# Design review: a nanobody against phosphoribosyl-ATP pyrophosphatase

A helical lysine, met by a cluster of binder aspartates, marks this site on phosphoribosyl-ATP pyrophosphatase from Bacillota. Every structure and binding outcome here comes from prediction, and none is measured.

Target: MNELAVLYDTILQRKANPEAGSYTTYLFEKGLEKILKKVGEESSEVLIAALTQSKTNQINELGDLFYHLMVLMVEKGITLEEVNAELTRRSQKTHNKKAERKPIEQL

Starting nanobody: ELQLVESGGGLVQAGGSLTVSCAASGFTLSKYYVGWSRQAPGKERELVAAIDSDGDTYYADTVKGRFTISRDNAKNTLYLQMNSLKPEDTAMYYCAKGFSGHGDSGWYWGQGTQVTVSG

Here is the predicted structure of the unmutated complex.
């Protein structure tokens, strides 16, 4: 099971079904500027953890960053599938877009 | 490691006041959404107050105007000042840290401190 995909779906469901006391609901109610600030803050915490802290702390800060990035994605209507499709396209484009050689059978 | 240790609970008469506190270790309180939940016997856990990294606060309707959340960043300690206490406020009070990765607004809780309000 891809826990990032599970996390994304849960955030999406929370946006559709707000709940008092929910941190995810709180972020969506505060809106884009708060969400962006949290992404920036968690990004900085990852940098600090990578320089000076344990692997456990680095993993925790990365998890926090991924969560807030997914909140941002839901706020902007960007799906994991869309991001994955772009990454897949990049992987398939490791061979540059030069003039194609025609297959021998076609010559 | 991440720890939340509550203290300051006790027995208080209705109309009285009490402050509970939470010493946090293993993370910096002021960087996260942190707060207080309570649970009375046979009832669901309820978030009663929270404060975010910007100082914005949340209060449940049942405690607005009576409870005040605050923190002391130098001591990495969270407080809940409870005024005008009612018997309905009797509960175990838990310090809570919100965390990502549990898709339903997950919370990490301490072991709690008992507040009992007698009429």
């Amino acid at each position: 099971m891809n826990e990032l995909a599970v996390l994304y779906d849960t955030i999406l469901q929370r946006k559709a079904n707000p709940e008092a006391g929910s941190y995810t609901t709180y972020l969506f109610e505060k809106g884009l500027e708060k969400i962006l600030k949290k992404v920036g803050e968690e990004s900085s915490e990852v940098l600090i953890a990578a320089l000076t802290q344990s692997k456990t702390n680095q993993i925790n800060e990365l998890g926090d960053l991924f969560y807030h990035l997914m909140v941002l994605m839901v706020e902007k209507g960007i799906t994991l599938e869309e991001v994955n499709a772009e990454l897949t396209r990049r992987s398939q484009k490791t061979h540059n877009k030069k003039a194609e050689r025609k297959p021998i059978e076609q010559l | 490691e991440l720890q939340l240790v509550e203290s300051g609970g006790g027995l208080v008469q209705a109309g009285g006041s009490l402050t509970v506190s939470c010493a946090a270790s293993g993370f910096t309180l002021s960087k996260y959404y942190v707060g207080w939940s309570r649970q009375a016997p046979g009832k669901e856990r309820e978030l009663v107050a929270a404060i975010d990294s910007d100082g914005d606060t949340y209060y449940a309707d049942t405690v607005k105007g009576r409870f005040t959340i605050s923190r002391d960043n130098a001591k990495n300690t969270l407080y809940l000042q409870m005024n005008s206490l009612k018997p309905e406020d009797t509960a175990m009070y838990y310090c809570a840290k919100g965390f990502s990765g549990h898709g339903d607004s997950g919370w990490y809780w301490g072991q709690g401190t008992q507040v009992t309000v007698s009429g």

Numbering is sequential along each chain and follows no antibody scheme. The lysine is target Lys34, which forms salt bridges with Asp52, Asp54 and Asp56 in the binder's CDR2. Each variant is built on the incumbent, the best design so far, and compared with it.

## 1. Positions 31 and 54

Changing lysine 31 to tryptophan and aspartate 54 to glutamine gives a variant that ranks worse, so the starting design stays. Binder Lys31 in CDR1 pairs with target Glu45, and Asp54 with target Lys34 and Lys37. The variant cannot be placed reliably on the target. Lost charge pairing is a plausible cause, but the changes cannot be judged separately.

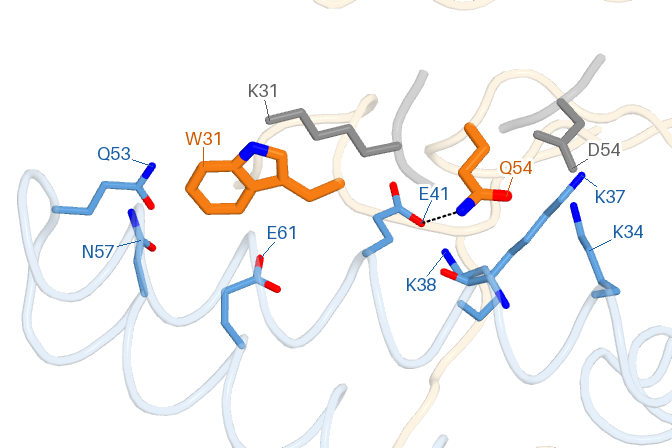
Lysine 31 to tryptophan and aspartate 54 to glutamine, with old side chains gray, new ones orange and target residues, including Lys34, Lys37 and Glu61, blue. In every panel, a dashed line is a polar contact in that particular model; only those that persist from model to model count as bonds in the text.

## 2. Position 100

With serine 100 to arginine, predicted binding is stronger, and the variant becomes the incumbent. In CDR3, serine hydrogen-bonds to target Asp64 and rests against Tyr67. Arginine lies against target Tyr23, Asp64, Tyr67 and His68 and forms salt bridges with Glu42 and Asp64. Binder Asp52 also gains a bridge to target Lys38. These gains apparently outweigh arginine's closeness to that same positive lysine.

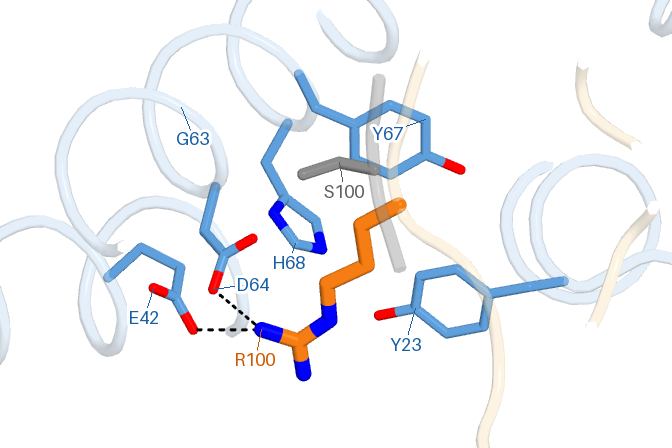
Serine 100 to arginine, with target Tyr23, Glu42, Asp64, Tyr67 and His68.

## 3. Positions 31 and 54

Lysine 31 to glutamine with aspartate 54 to lysine is far inferior by the score and is dropped. No dependable binding geometry emerges. Both positions lose the charges behind their salt bridges, and a lysine at 54 might also repel target Lys34 and Lys37.

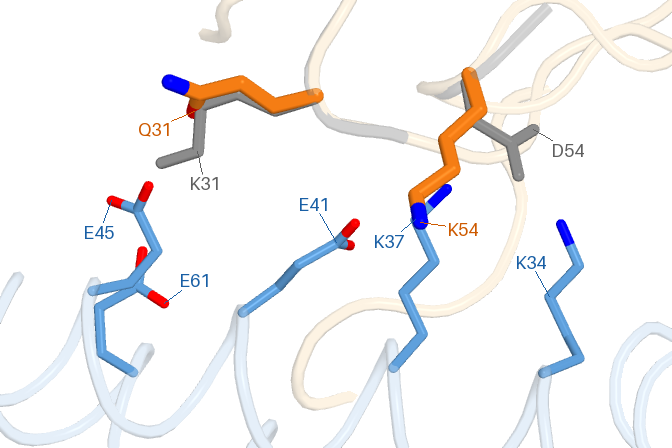
Lysine 31 to glutamine and aspartate 54 to lysine, laid onto the earlier design's pose beside target Lys34, Lys37 and Glu45.

## 4. Position 31

Lysine 31 to arginine ranks about level, and the incumbent keeps lysine. Arginine preserves the salt bridge to target Glu45 without lysine's close packing, suggesting that charge matters more here than shape.

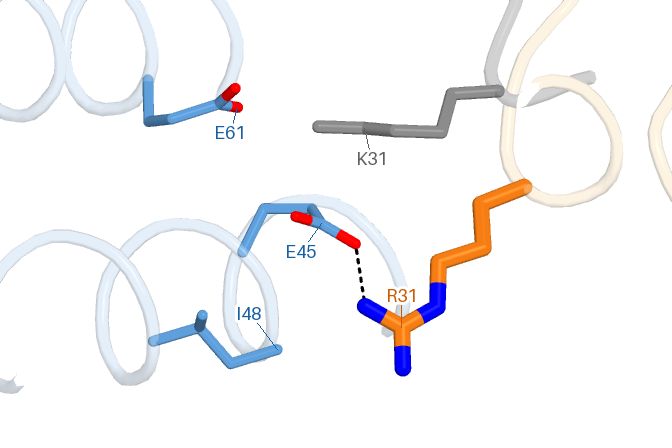
Lysine 31 to arginine, with target Glu45, Ile48 and Glu61.

## 5. Position 98

The predicted effect of glycine 98 to alanine is positive, and the change is carried forward. This CDR3 glycine makes no consistent target contact, whereas alanine's methyl group meets target Tyr23. It probably fills a small gap and may also steady the loop.

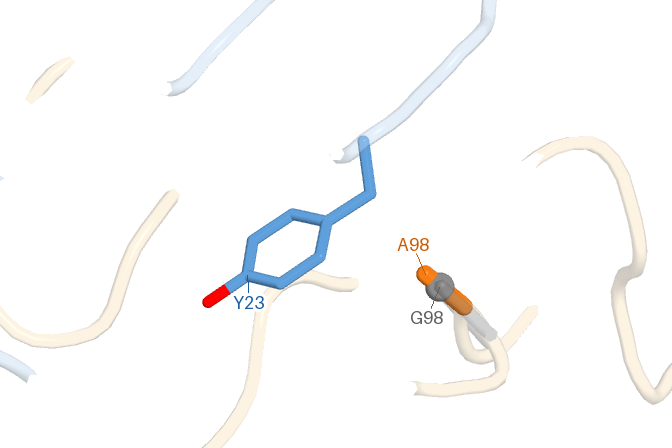
Glycine 98 to alanine, beside target Tyr23.

## 6. Positions 33 and 100

Tyrosine 33 to phenylalanine with arginine 100 to proline is superior by the score and becomes the incumbent. In CDR1, Phe33 retains the contacts with target Tyr23 and Tyr26 without a hydroxyl. Pro100 still lies against target Tyr23, Tyr67 and His68 but gives up arginine's salt bridges. Binder Asp52 and Ser53 lose their links to target Lys38.

Proline may stiffen the loop and relieve repulsion from Lys38, although either change could account for the gain.

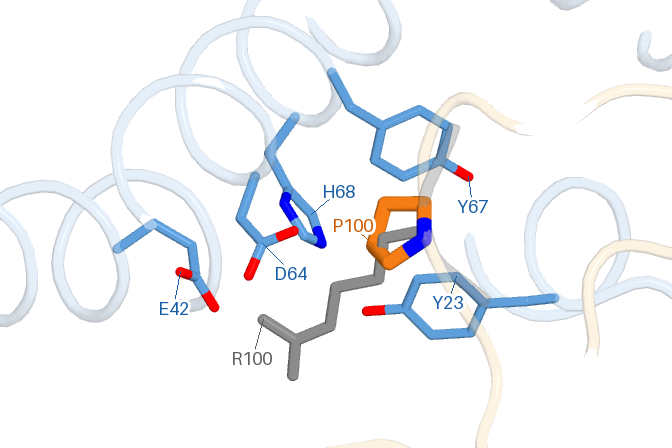
Arginine 100 to proline, with target Tyr23, Glu42, Asp64, Tyr67 and His68.

## 7. Positions 99 and 107

Phenylalanine 99 to leucine with tryptophan 107 to tyrosine ranks better, and both CDR3 changes are kept. Neither residue at 99 engages the target steadily, and both residues at 107 hydrogen-bond to the backbone of target Gly21, so local contacts do not explain the result. The benefit may be indirect: binder Asp52 and Ser53 recover their links to target Lys38, and binder Asp56 settles against target Lys34.

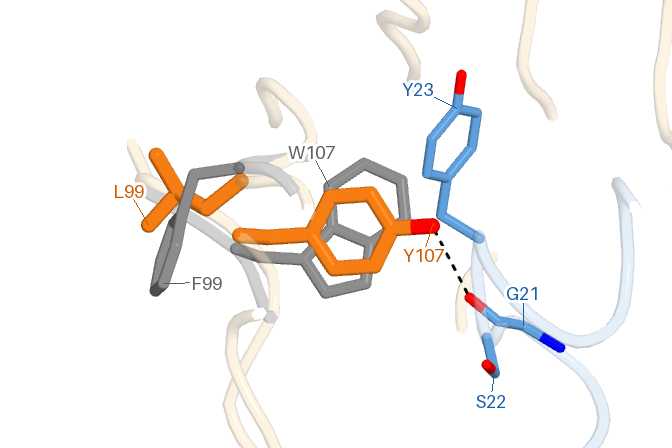
Phenylalanine 99 to leucine and tryptophan 107 to tyrosine, with target Gly21, Ser22 and Tyr23.

## 8. Position 105

Serine 105 to threonine leaves predicted binding essentially unchanged and is not adopted. Neither side chain holds a target contact from this CDR3 position, so the added methyl presumably has little to meet.

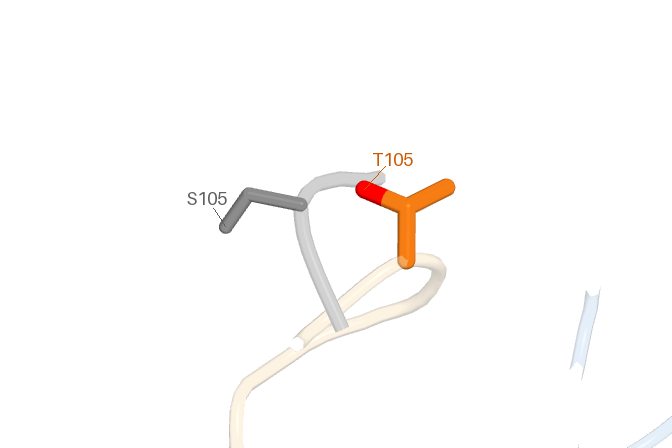
Serine 105 to threonine, with no target residue near enough to draw.

## 9. Position 58

For tyrosine 58 to aspartate, the predicted effect is neutral, and the incumbent stands. The CDR2 tyrosine only grazes target Ala20, Gly21 and Tyr26. Aspartate sits against Tyr26, but binder Asp52 loses its bridge to target Lys38, and Asp56 its packing against target Lys34. Gains and losses may cancel.

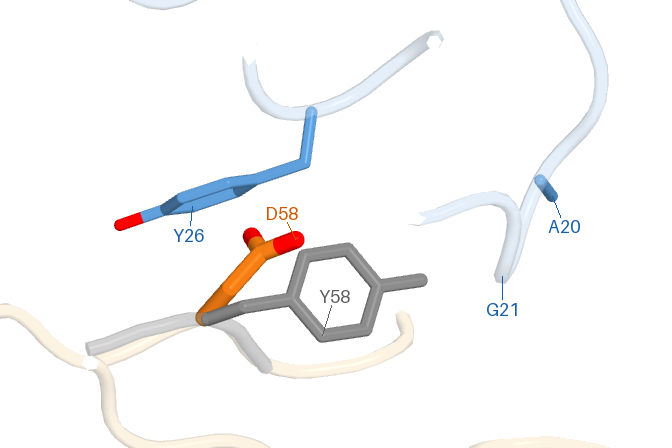
Tyrosine 58 to aspartate, with target Ala20, Gly21 and Tyr26.

## 10. Position 100

Proline 100 to methionine is about equal by the score, so proline stays. In the incumbent, proline contacts target Tyr67 and His68. Methionine adds Tyr23 and Asp64, while binder Asp52 loses its bridge to target Lys38. Broader contact here brings no net predicted advantage.

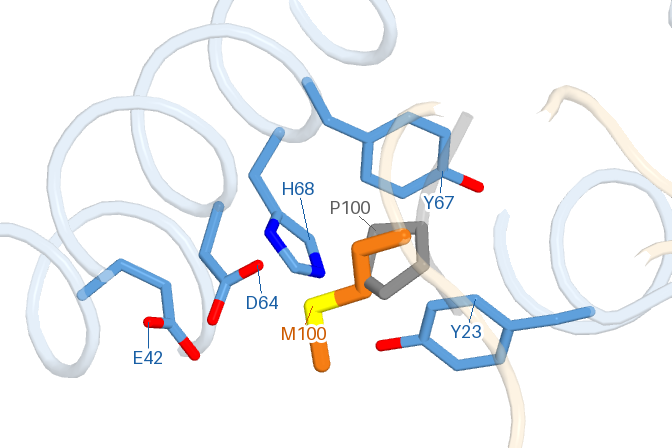
Proline 100 to methionine, with target Tyr23, Asp64, Tyr67 and His68.

## 11. Position 33

After phenylalanine 33 to leucine, predicted binding is far weaker, and the incumbent remains. Phenylalanine spans target Tyr23 and Tyr26, whereas leucine reaches only Tyr23. Binder Asp52 and Ser53 also let go of target Lys38. Hydrophobicity alone seems insufficient, and a broad, flat ring probably fits these tyrosines better.

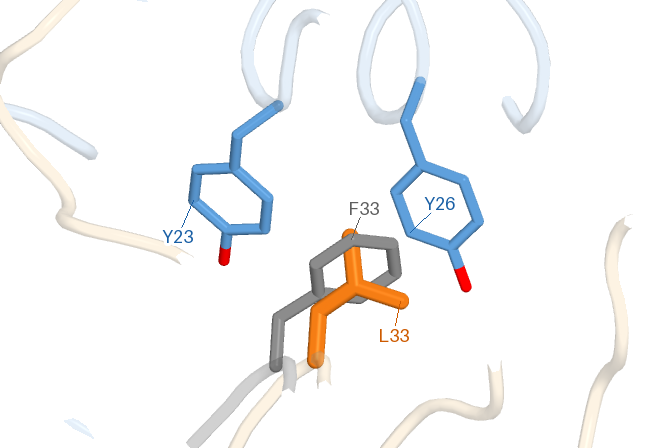
Phenylalanine 33 to leucine, with target Tyr23 and Tyr26.

## 12. Positions 32 and 54

Tyrosine 32 to phenylalanine with aspartate 54 to leucine ranks about the same, and neither is kept. In CDR1, Phe32 loses tyrosine's hydrogen bond to target Glu61 and merely brushes Asp64. Leu54 gives up the salt bridges to target Lys34 and Lys37 but lies against both. Nonpolar contact with the lysines' long carbon chains may compensate, so a charge at 54 appears optional.

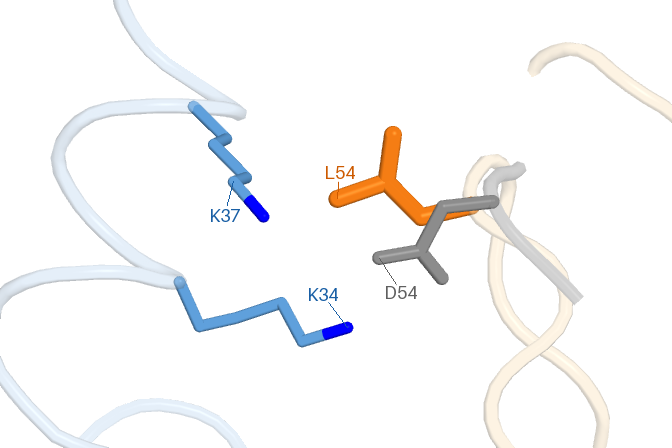
Aspartate 54 to leucine, with target Lys34 and Lys37.

## 13. Positions 52 and 56

The predicted effect of aspartate 52 to tryptophan with aspartate 56 to leucine is strongly negative, and the variant is discarded. In the incumbent, Asp52 hydrogen-bonds to target Tyr26 and pairs with Lys34 and Lys38, while Asp56 pairs with target Lys30 and Lys34. The variant's placement is uncertain. Lost charge pairing and crowding by tryptophan are both plausible causes.

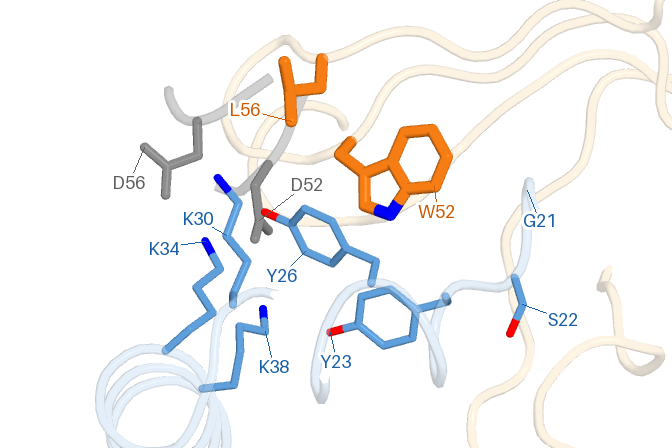
Aspartate 52 to tryptophan and aspartate 56 to leucine, with target Tyr26, Lys30, Lys34 and Lys38.

## 14. Positions 33 and 52

Phenylalanine 33 to leucine with aspartate 52 to tyrosine ranks far worse and is set aside. Both original residues contact target Tyr26, and the variant yields no trustworthy complex. Leucine alone carries a large penalty in variant 11, so the cost of tyrosine at 52 remains unresolved.

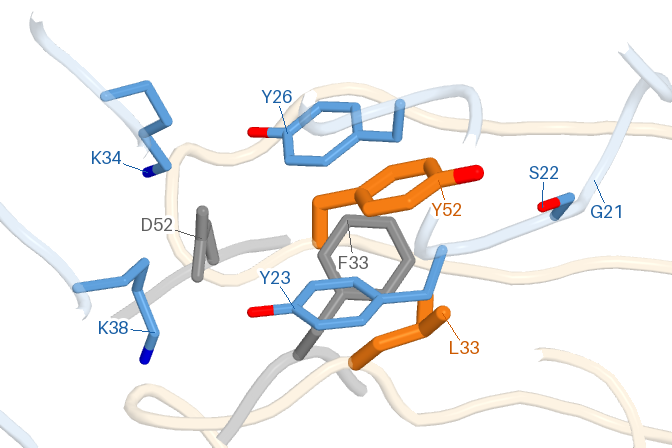
Phenylalanine 33 to leucine and aspartate 52 to tyrosine, with target Tyr23, Tyr26, Lys34 and Lys38.

## 15. Position 32

With tyrosine 32 to histidine, predicted binding is much the same, and tyrosine stays. Histidine loses the hydrogen bond to target Glu61 and finds no lasting replacement. Together with variant 12, this suggests that the bond contributes little.

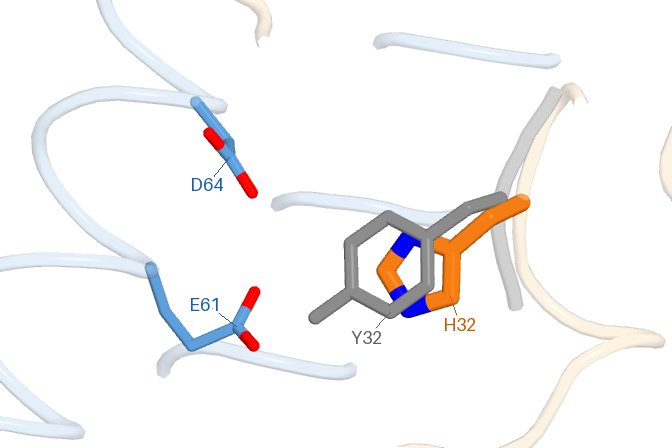
Tyrosine 32 to histidine, with target Glu61 and Asp64.

## 16. Positions 33 and 101

Phenylalanine 33 to valine with glycine 101 to glutamate is far inferior by the score, leaving the incumbent in place. The variant has no reliably modelled orientation. Valine removes the ring that spans target Tyr23 and Tyr26. Gly101 lightly touches target Leu7 and Tyr67, where glutamate might be too bulky. Either change could be responsible.

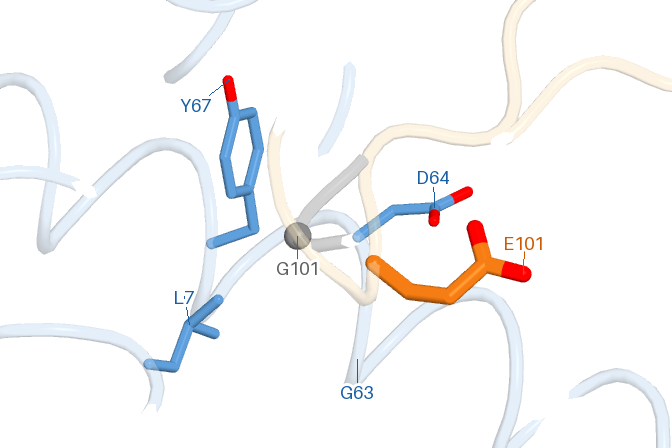
Glycine 101 to glutamate, with target Leu7, Gly63, Asp64 and Tyr67.

## The resulting design

Variant 7 is the overall best and ranks far better than the start, with a confidently predicted interface. It carries tyrosine 33 to phenylalanine, glycine 98 to alanine, phenylalanine 99 to leucine, serine 100 to proline and tryptophan 107 to tyrosine.

Final nanobody: ELQLVESGGGLVQAGGSLTVSCAASGFTLSKYFVGWSRQAPGKERELVAAIDSDGDTYYADTVKGRFTISRDNAKNTLYLQMNSLKPEDTAMYYCAKALPGHGDSGYYWGQGTQVTVSG

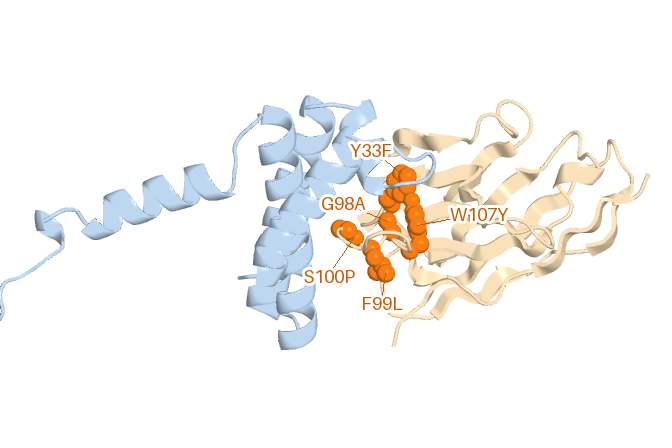
The whole final complex, with the target pale blue, the binder pale orange and side chains that differ from the start as orange spheres.

## What this target wants from a binder

Against the target's aromatic residues, the predictions favor a ring at binder position 33 spanning Tyr23 and Tyr26, alanine at 98 beside Tyr23, and proline or methionine at 100 against Tyr67 and His68. They also favor leucine at 99 with tyrosine at 107, tested only together.

Against its charged residues, they favor keeping binder Asp52 and Asp56 opposite target Lys30, Lys34 and Lys38, and lysine or arginine at 31 opposite target Glu45. Binder positions 32, 58 and 105 tolerate the substitutions tried, and 54 accepts leucine alongside phenylalanine at 32.

The clearest thing to avoid is an aliphatic replacement for the ring at 33. Bulky residues at 52, loss of charge at 31 or 56, lysine at 54 and glutamate at 101 also accompany weaker predicted binding, although each is seen only in combination with another change.